User: A glutamate on a helix of my target, a tetratricopeptide repeat protein from Pseudomonadota, lies against both an arginine and a phenylalanine of my nanobody. How is that interface arranged?

Target: ADGRGVRQDDAQAVQWYRKAVEQGYAEAQTNLGLMYADGRGVRQDDAQAVQWYRKAAEQGLAEAQFNLGLMYYNGQGVRQNLVIAKEWYGKACDNGLQQGCDAYRELNQAGN

Starting nanobody: EVQLVESGGGLVQAGGSLRLSCAASGFRVLFYDMYWYRQAPGKQRVVVASIVNLFYTKYSNSVKGRFTISRDNAKNTVYLQMNSLKPEDTAVYYCARESDDGGRRTTHWGQGTQVTVSS

Co-folded model of the target and the binder:
């Protein structure tokens, strides 16, 4: 696991994010997903990362939509599925994230 | 095939700046976590900067505030802007792509570029 000697700052950040997600804040859900994806302040867990990214993505947060797309692109915490990845990248694009537009275009041109 | 080609290293005086470039081919940097490592003489190779999940950057304490990692998706290139250089920054700098293949991390390395900071 990648959780080698994580600083107390990361554990404290996770604690604050867990409180904030109780209020439904999409940014906190995204940040908690990032902490699970990297194993920072918690044991690394792609399935948990996907669950938190999905909650934020469903609220329309473009960064979370892009990160969920990456999870499908790489098969991390979900079975790889480039069609689903492209759909999430497209939603990120629609919500103003240029990188989502670029990713959508790349997958579309590759025949997905 | 995955290739990473670093450039922009050289000799610079302390307090100076350099920008390293990492031209990628065989994949799109947009989709991958990207890292800069360095290896000082007689030392192990260590991470100095990373960019993951689109915007999330991390830096070692020794370079925080002085180095900036970025990428240009249109040029498929990753950069390391190095400011306020110190002699202890002297090292070979390596660009790396890290990917997770079903829970196993795989790292692809470039050949490296030498940075030498004189006092």
């Amino acid at each position: 696991a990648d959780g080698r000697g994580v600083r107390q700052d990361d554990a404290q950040a996770v604690q604050w994010y867990r409180k904030a997600v109780e209020q439904g804040y999409a940014e906190a859900q995204t940040n908690l997903g990032l902490m699970y994806a990297d194993g920072r302040g918690v044991r690394q867990d792609d399935a948990q990362a996907v669950q938190w990214y999905r909650k934020a993505a469903e609220q329309g947060l473009a960064e979370a939509q892009f990160n969920l797309g990456l999870m499908y692109y790489n098969g991390q915490g979900v079975r790889q599925n480039l069609v689903i990845a492209k759909e999430w990248y497209g939603k990120a694009c629609d919500n103003g994230l240029q990188q989502g537009c670029d990713a959508y275009r790349e997958l579309n041109q590759a025949g997905n | 095939e995955v290739q990473l080609v670093e450039s922009g290293g050289g000799l610079v005086q302390a307090g100076g700046s350099l920008r390293l470039s990492c031209a990628a081919s065989g994949f799109r940097v947009l989709f991958y976590d990207m890292y800069w490592y360095r290896q000082a003489p007689g030392k192990q190779r260590v991470v100095v900067a990373s960019i993951v999940n689109l915007f999330y950057t991390k830096y070692s304490n020794s370079v925080k505030g002085r180095f900036t990692i970025s990428r240009d998706n249109a040029k498929n290139t990753v950069y390391l802007q190095m400011n306020s250089l110190k002699p202890e920054d002297t090292a070979v700098y390596y660009c790396a792509r890290e990917s997770d293949d079903g829970g196993r991390r795989t790292t692809h390395w470039g050949q490296g570029t030498q940075v030498t900071v004189s006092s």

Model: That is target Glu106, numbering each chain sequentially rather than by an antibody scheme. All structures and effects of edits here come from computational prediction, not measurement. In the nanobody's CDR1 loop, Arg28 forms a salt bridge with the glutamate, while Leu30 and Phe31 rest on the target's helices. In CDR2, Leu54 and Phe55 meet target Leu97 and Gln99. Each variant is compared with the parent sequence, the best nanobody so far.

User: Does p.Phe55Gly weaken binding?

Model: Yes, it is predicted to. Glycine removes the ring lying against target Leu97 and Gln99, and the variant has no reliable placement.

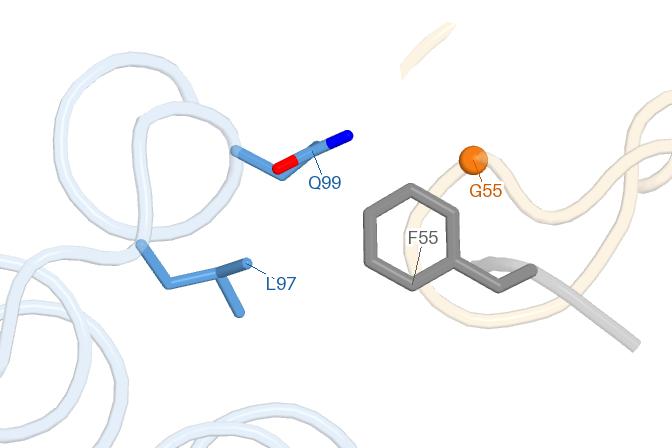
The p.Phe55Gly edit, with the old side chain gray, the new residue orange, and target Leu97 and Gln99 blue. Each close-up shows one of several predicted models, with close polar atoms joined by dashes; the description keeps to bonds found in a majority of the models.

User: Would p.Phe31Leu/p.Asn53Pro be a gain or a loss?

Model: A predicted loss. Phe31 sits among target Tyr73, Tyr89, Ala103, Glu106 and Leu107, whereas nanobody Asn53 only grazes the surface. The new arrangement is uncertain, and neither edit can be blamed alone.

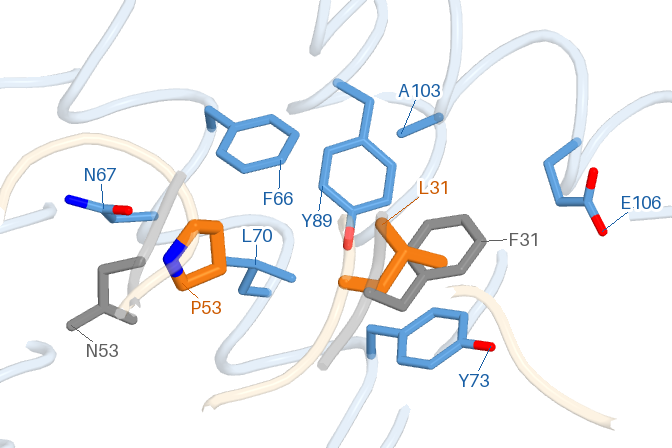
The p.Phe31Leu/p.Asn53Pro edits with target Phe66, Leu70, Tyr73 and Tyr89.

User: What's the binding outcome of p.Phe31Tyr?

Model: A predicted reduction. Tyrosine keeps the ring but adds a hydroxyl, which may be costly to bury in this largely nonpolar pocket. There is no dependable pose to confirm that.

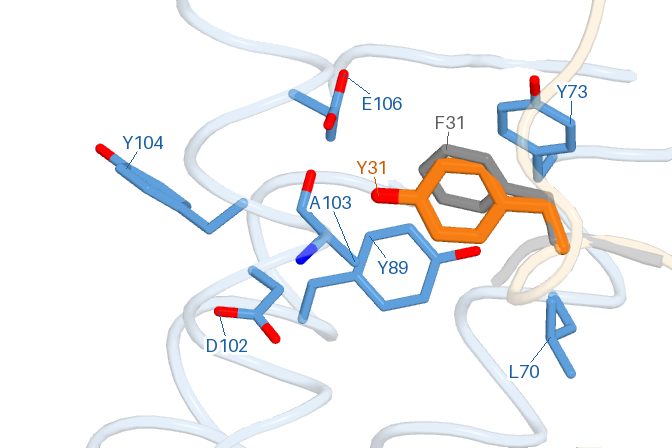
The p.Phe31Tyr variant laid onto the parent's pose, with target Tyr73, Tyr89 and Ala103.

User: Does p.Phe31Ile weaken binding?

Model: Yes, greatly, in the prediction. Its contacts are unresolved, but isoleucine is hydrophobic too, so the pocket between the target's tyrosines probably prefers a flat ring to a branched chain.

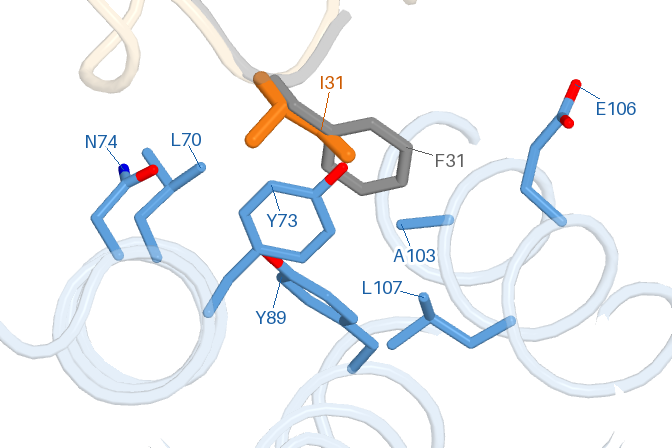
The p.Phe31Ile variant laid onto the parent's pose, with target Tyr73, Tyr89 and Leu107.

User: Would p.Asp100Arg be a gain or a loss?

Model: A predicted gain. This CDR3 aspartate has no stable partner, while arginine forms a salt bridge with target Asp46. That pairing seems to outweigh a new closeness of like charges, nanobody Lys58 and target Arg40. The edit joins the parent sequence.

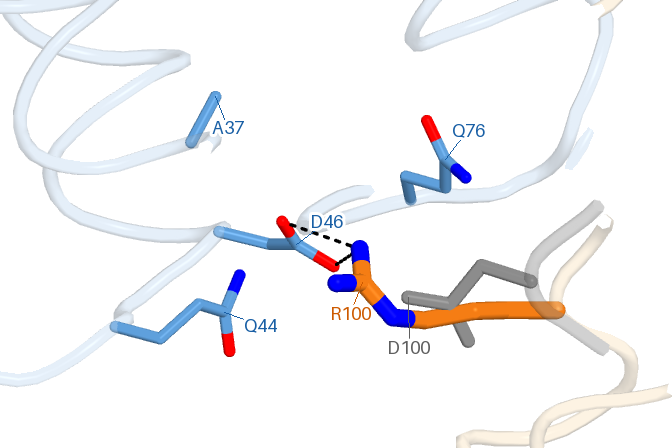
The p.Asp100Arg edit with target Ala37, Gln44, Asp46 and Gln76.

User: What's the outcome of p.Asp101Ala?

Model: A large predicted improvement. The aspartate makes no lasting contact, and alanine only brushes target Asn74, Gly75 and Gln76. Its neighbors engage, though: Arg100 rests against target Gln76, and Gly102 makes a backbone-to-backbone hydrogen bond with target Gly75. Removing an unpaired charge may let CDR3 settle closer. This edit is carried forward too.

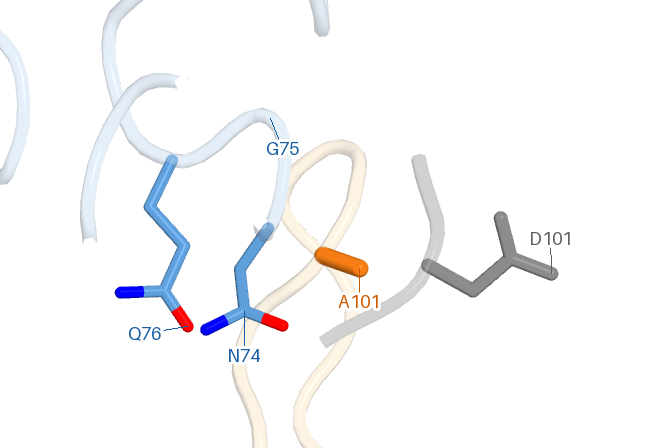
The p.Asp101Ala edit with target Asn74, Gly75 and Gln76.

User: Does p.Arg28Pro/p.Phe31Gln weaken binding?

Model: Yes, predicted binding falls sharply. Pro28 still touches target Glu106 but loses the salt bridge. Gln31 stays in the pocket and hydrogen-bonds to target Tyr89, yet puts a polar amide where a ring was. Either edit could be responsible.

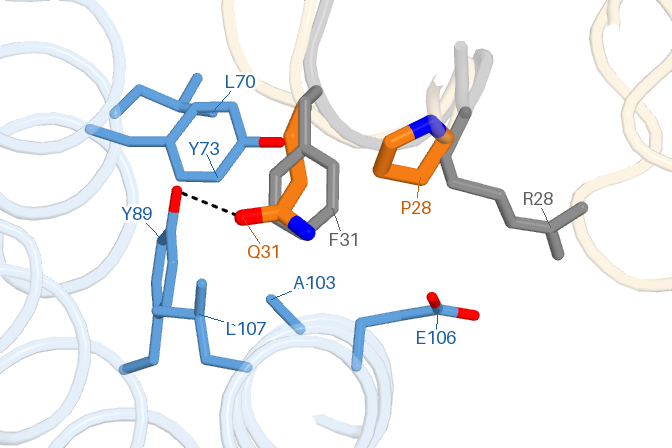
The p.Arg28Pro/p.Phe31Gln edits with target Tyr73, Tyr89 and Glu106.

User: Is p.Leu30His a gain or a loss?

Model: A heavy computed loss. Leucine fits against target Phe66, Gln99, Asp102 and Ala103. The variant cannot be placed reliably, but a rigid, more polar ring plausibly suits that patch poorly.

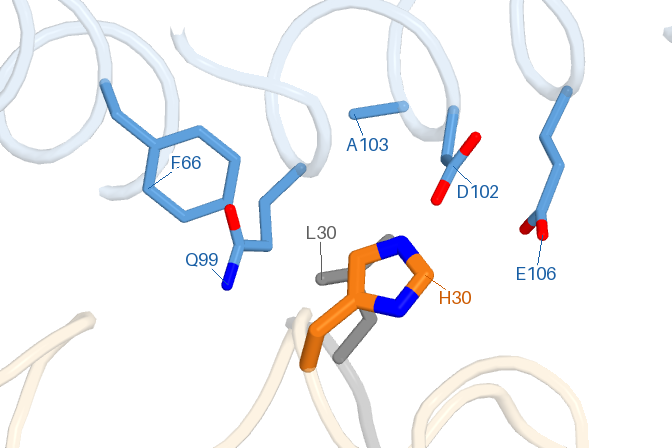
The p.Leu30His edit with target Phe66, Gln99, Asp102 and Ala103.

User: What does p.Val52Thr/p.Phe55Gly do to binding?

Model: A large reduction is predicted. In the parent sequence, Val52 skims target Leu34 and Phe55 leans on target Gln99. The new contacts are uncertain, and this pair does not separate the added hydroxyl from the missing ring.

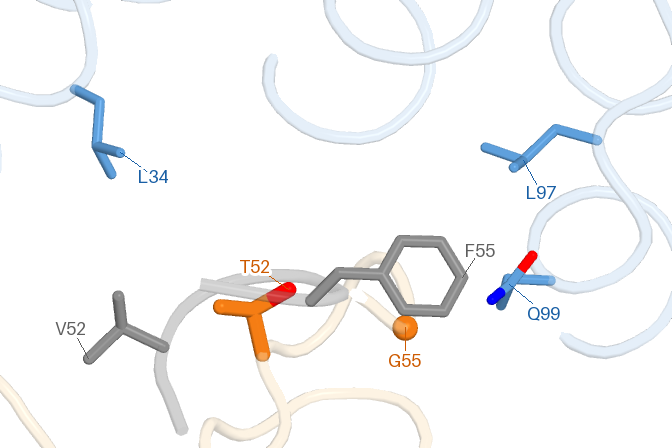
The p.Val52Thr/p.Phe55Gly edits with target Leu34, Leu97 and Gln99.

User: Does p.Phe55Tyr weaken binding?

Model: No, predicted binding looks unaffected. Tyrosine gives up the steady contact with target Gln99, while nanobody Leu54 and Arg100 pick up target Glu63 and Gln44, respectively. These may compensate, or the ring may mainly support the loop's shape. The parent sequence keeps Phe55.

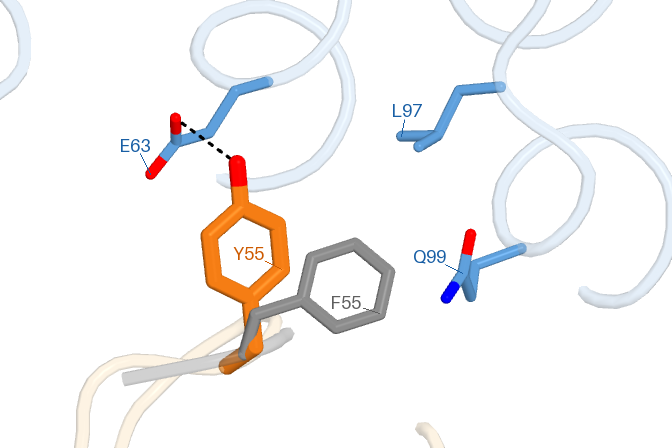
The p.Phe55Tyr edit with target Glu63, Leu97 and Gln99.

User: Would p.Leu30Pro be a gain or a loss?

Model: A large predicted loss, with no trustworthy pose. Proline lacks leucine's reach toward target Phe66 and Ala103, and its constrained backbone may also distort CDR1.

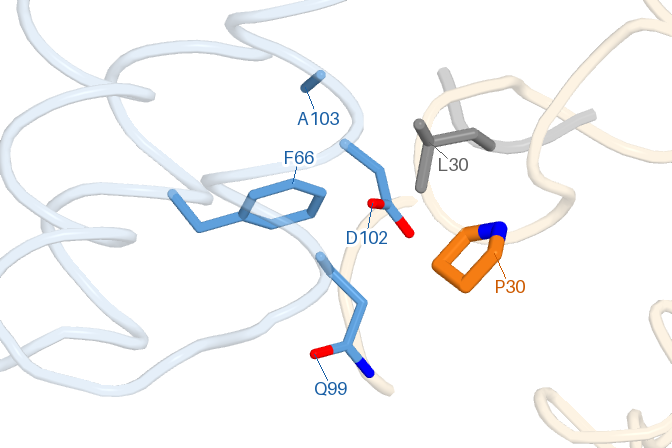
The p.Leu30Pro edit with target Phe66, Gln99, Asp102 and Ala103.

User: What's the binding outcome of p.Gly102Leu?

Model: A steep computed reduction. The backbone hydrogen bond to target Gly75 gives way to a glancing touch. Such a close approach may need glycine's small size or its unusual backbone angles.

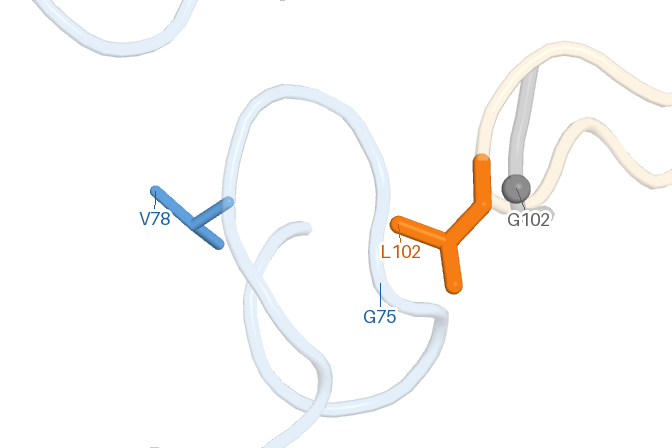
The p.Gly102Leu edit with target Gly75 and Val78.

User: Does p.Phe31Ser/p.Phe55Ser weaken binding?

Model: Yes, severely, by prediction. Small polar side chains replace the ring between the target's tyrosines and the ring on target Gln99. Lost packing is a likely cause, though the pose and each edit's share are unclear.

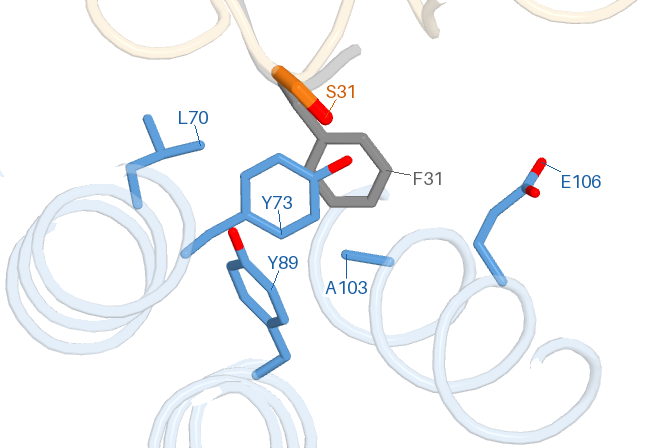
The p.Phe31Ser edit, with the variant laid onto the parent's pose beside target Leu70, Tyr73 and Tyr89.

User: On the current parent sequence, is p.Phe55Gly a gain or a loss?

Model: A large predicted loss. Beyond the contact with target Gln99, nanobody Asn53 loses its hydrogen bond to target Tyr53, and Phe31 loses its hold on target Leu70 and Asn74. The disturbance appears to spread from CDR2 to CDR1.

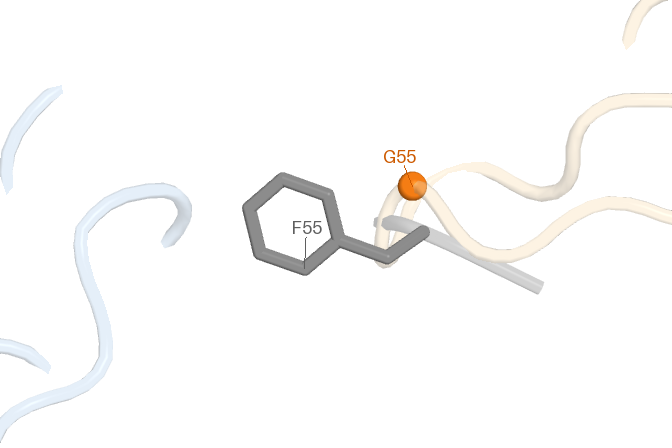
The p.Phe55Gly edit, with the parent laid onto the new pose and no target residue near enough to draw.

User: What's the outcome of p.Phe55Pro?

Model: A major predicted reduction. Proline leaves target Gln99 and scarcely reaches target Glu63. Nanobody Asn53 again parts from target Tyr53, and Arg100 from target Gln76, suggesting that the loops sit differently.

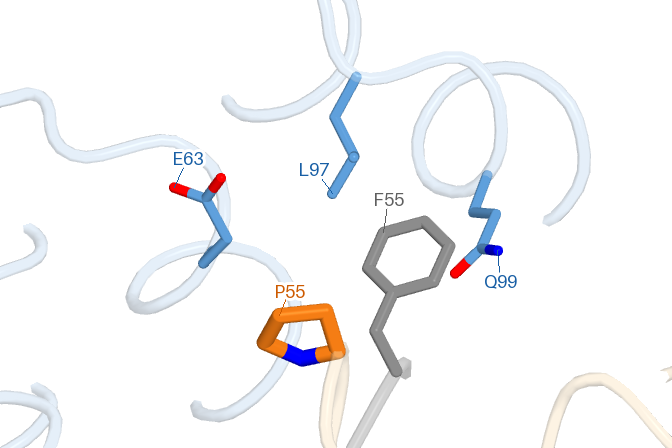
The p.Phe55Pro edit with target Glu63, Leu97 and Gln99.

User: Does p.Leu54Ile weaken binding?

Model: Yes, modelled binding is far weaker. Isoleucine keeps target Phe66 and Gln99 but misses Leu97, while nanobody Leu30 and Arg100 slip off target Gln99 and Gln76, respectively. The two side chains are isomers, so the position of the branch probably matters.

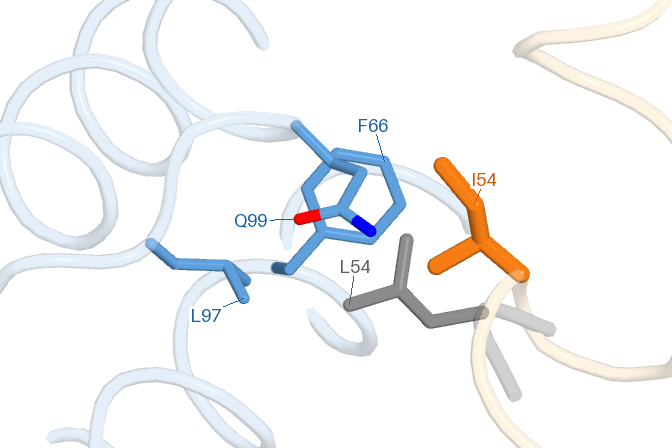
The p.Leu54Ile edit with target Phe66, Leu97 and Gln99.

User: Would p.Tyr32His/p.Gly102Asn be a gain or a loss?

Model: A large computed loss. Tyr32 lies against target Tyr73, which histidine hardly reaches, and Asn102 lacks glycine's backbone bond to target Gly75. The latter echoes p.Gly102Leu, but both edits may contribute.

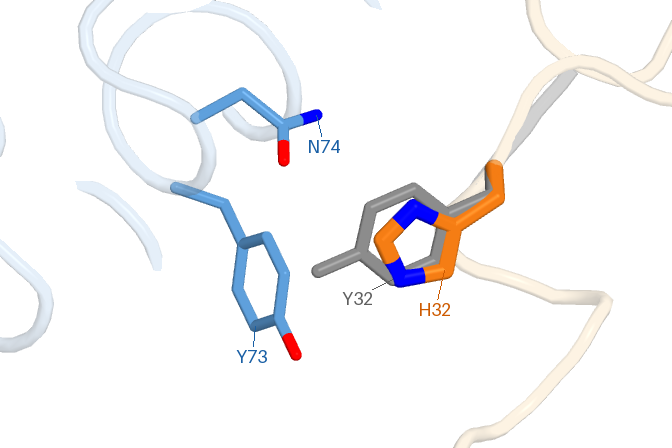
The p.Tyr32His edit with target Tyr73 and Asn74.

User: What's the binding outcome of p.Asn53Pro/p.Phe55Gly?

Model: A predicted improvement, with a shift in pose. Nanobody Asn53 hydrogen-bonds to target Tyr53 and touches target Asn67, whereas proline rests on the target's hydrophobic Phe66 and Leu70. Gly55 only grazes target Gln99, but the backbone of Leu54 now hydrogen-bonds to that glutamine. Leu54 also reaches target Glu63, and Arg100 gains a salt bridge with target Asp38. In exchange, Leu30 releases target Gln99, and Phe31 releases target Leu70 and Asn74.

Since p.Phe55Gly alone fares far worse on the same parent sequence, its effect depends on position 53. Perhaps proline supplies a new anchor and glycine lets the loop accommodate it, though no variant tests proline alone. Both edits are kept.

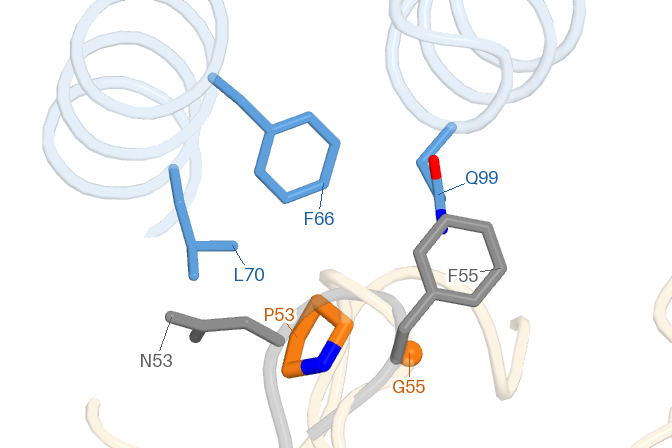
The p.Asn53Pro/p.Phe55Gly edits, with the parent laid onto the new pose beside target Phe66, Leu70 and Gln99.

User: Does p.Phe31Asn weaken binding?

Model: Yes, it is expected to be much weaker. No reliable pose emerges, but a short polar amide is unlikely to fill the ring's space among target Tyr73, Tyr89, Ala103, Glu106 and Leu107.

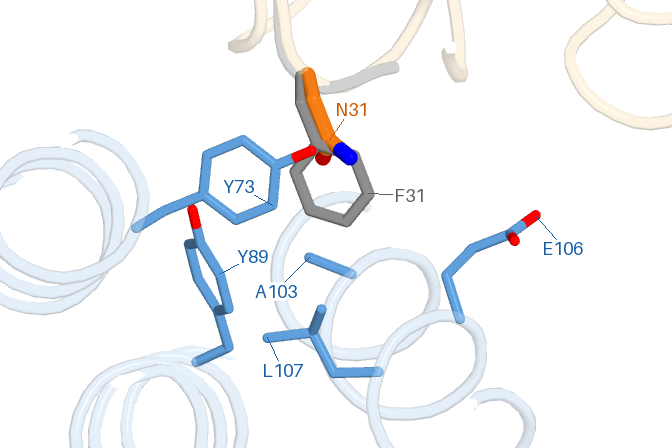
The p.Phe31Asn variant laid onto the parent's pose, with target Tyr73, Tyr89 and Leu107.

User: Which sequence ranks highest?

Model: The one carrying p.Asn53Pro/p.Phe55Gly/p.Asp100Arg/p.Asp101Ala: EVQLVESGGGLVQAGGSLRLSCAASGFRVLFYDMYWYRQAPGKQRVVVASIVPLGYTKYSNSVKGRFTISRDNAKNTVYLQMNSLKPEDTAVYYCARESRAGGRRTTHWGQGTQVTVSS

Its predicted binding is far better than the starting nanobody's, and its interface is modelled with confidence.

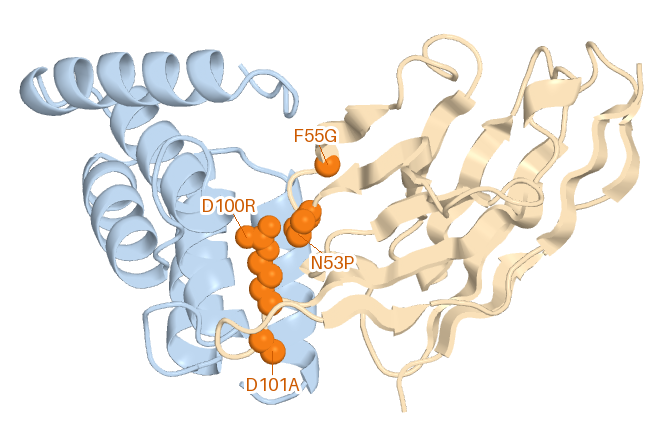
The whole complex, with the target pale blue, the nanobody pale orange, and side chains that differ from the start as orange spheres.

User: What does this target want from a binder?

Model: In CDR1, the predictions favor Phe31 in the pocket lined by target Tyr73 and Tyr89, with Leu30 beside it. The best design also keeps Tyr32 on target Tyr73 and Arg28 paired with target Glu106, though neither is edited alone. In CDR2, they favor Leu54 against target Phe66 and Leu97, flanked by Pro53 and Gly55 together. With Asn53 in the nanobody, they prefer an aromatic ring at 55. In CDR3, they favor a positive Arg100 near the target's aspartates, a small neutral Ala101, and Gly102, whose backbone bonds to that of target Asn74 in the final pose.

They disfavor polar or branched replacements for Phe31, histidine or proline at 30, isoleucine at 54, glycine or proline at 55 while Asn53 remains, aspartate at 100 or 101, and bulk at 102.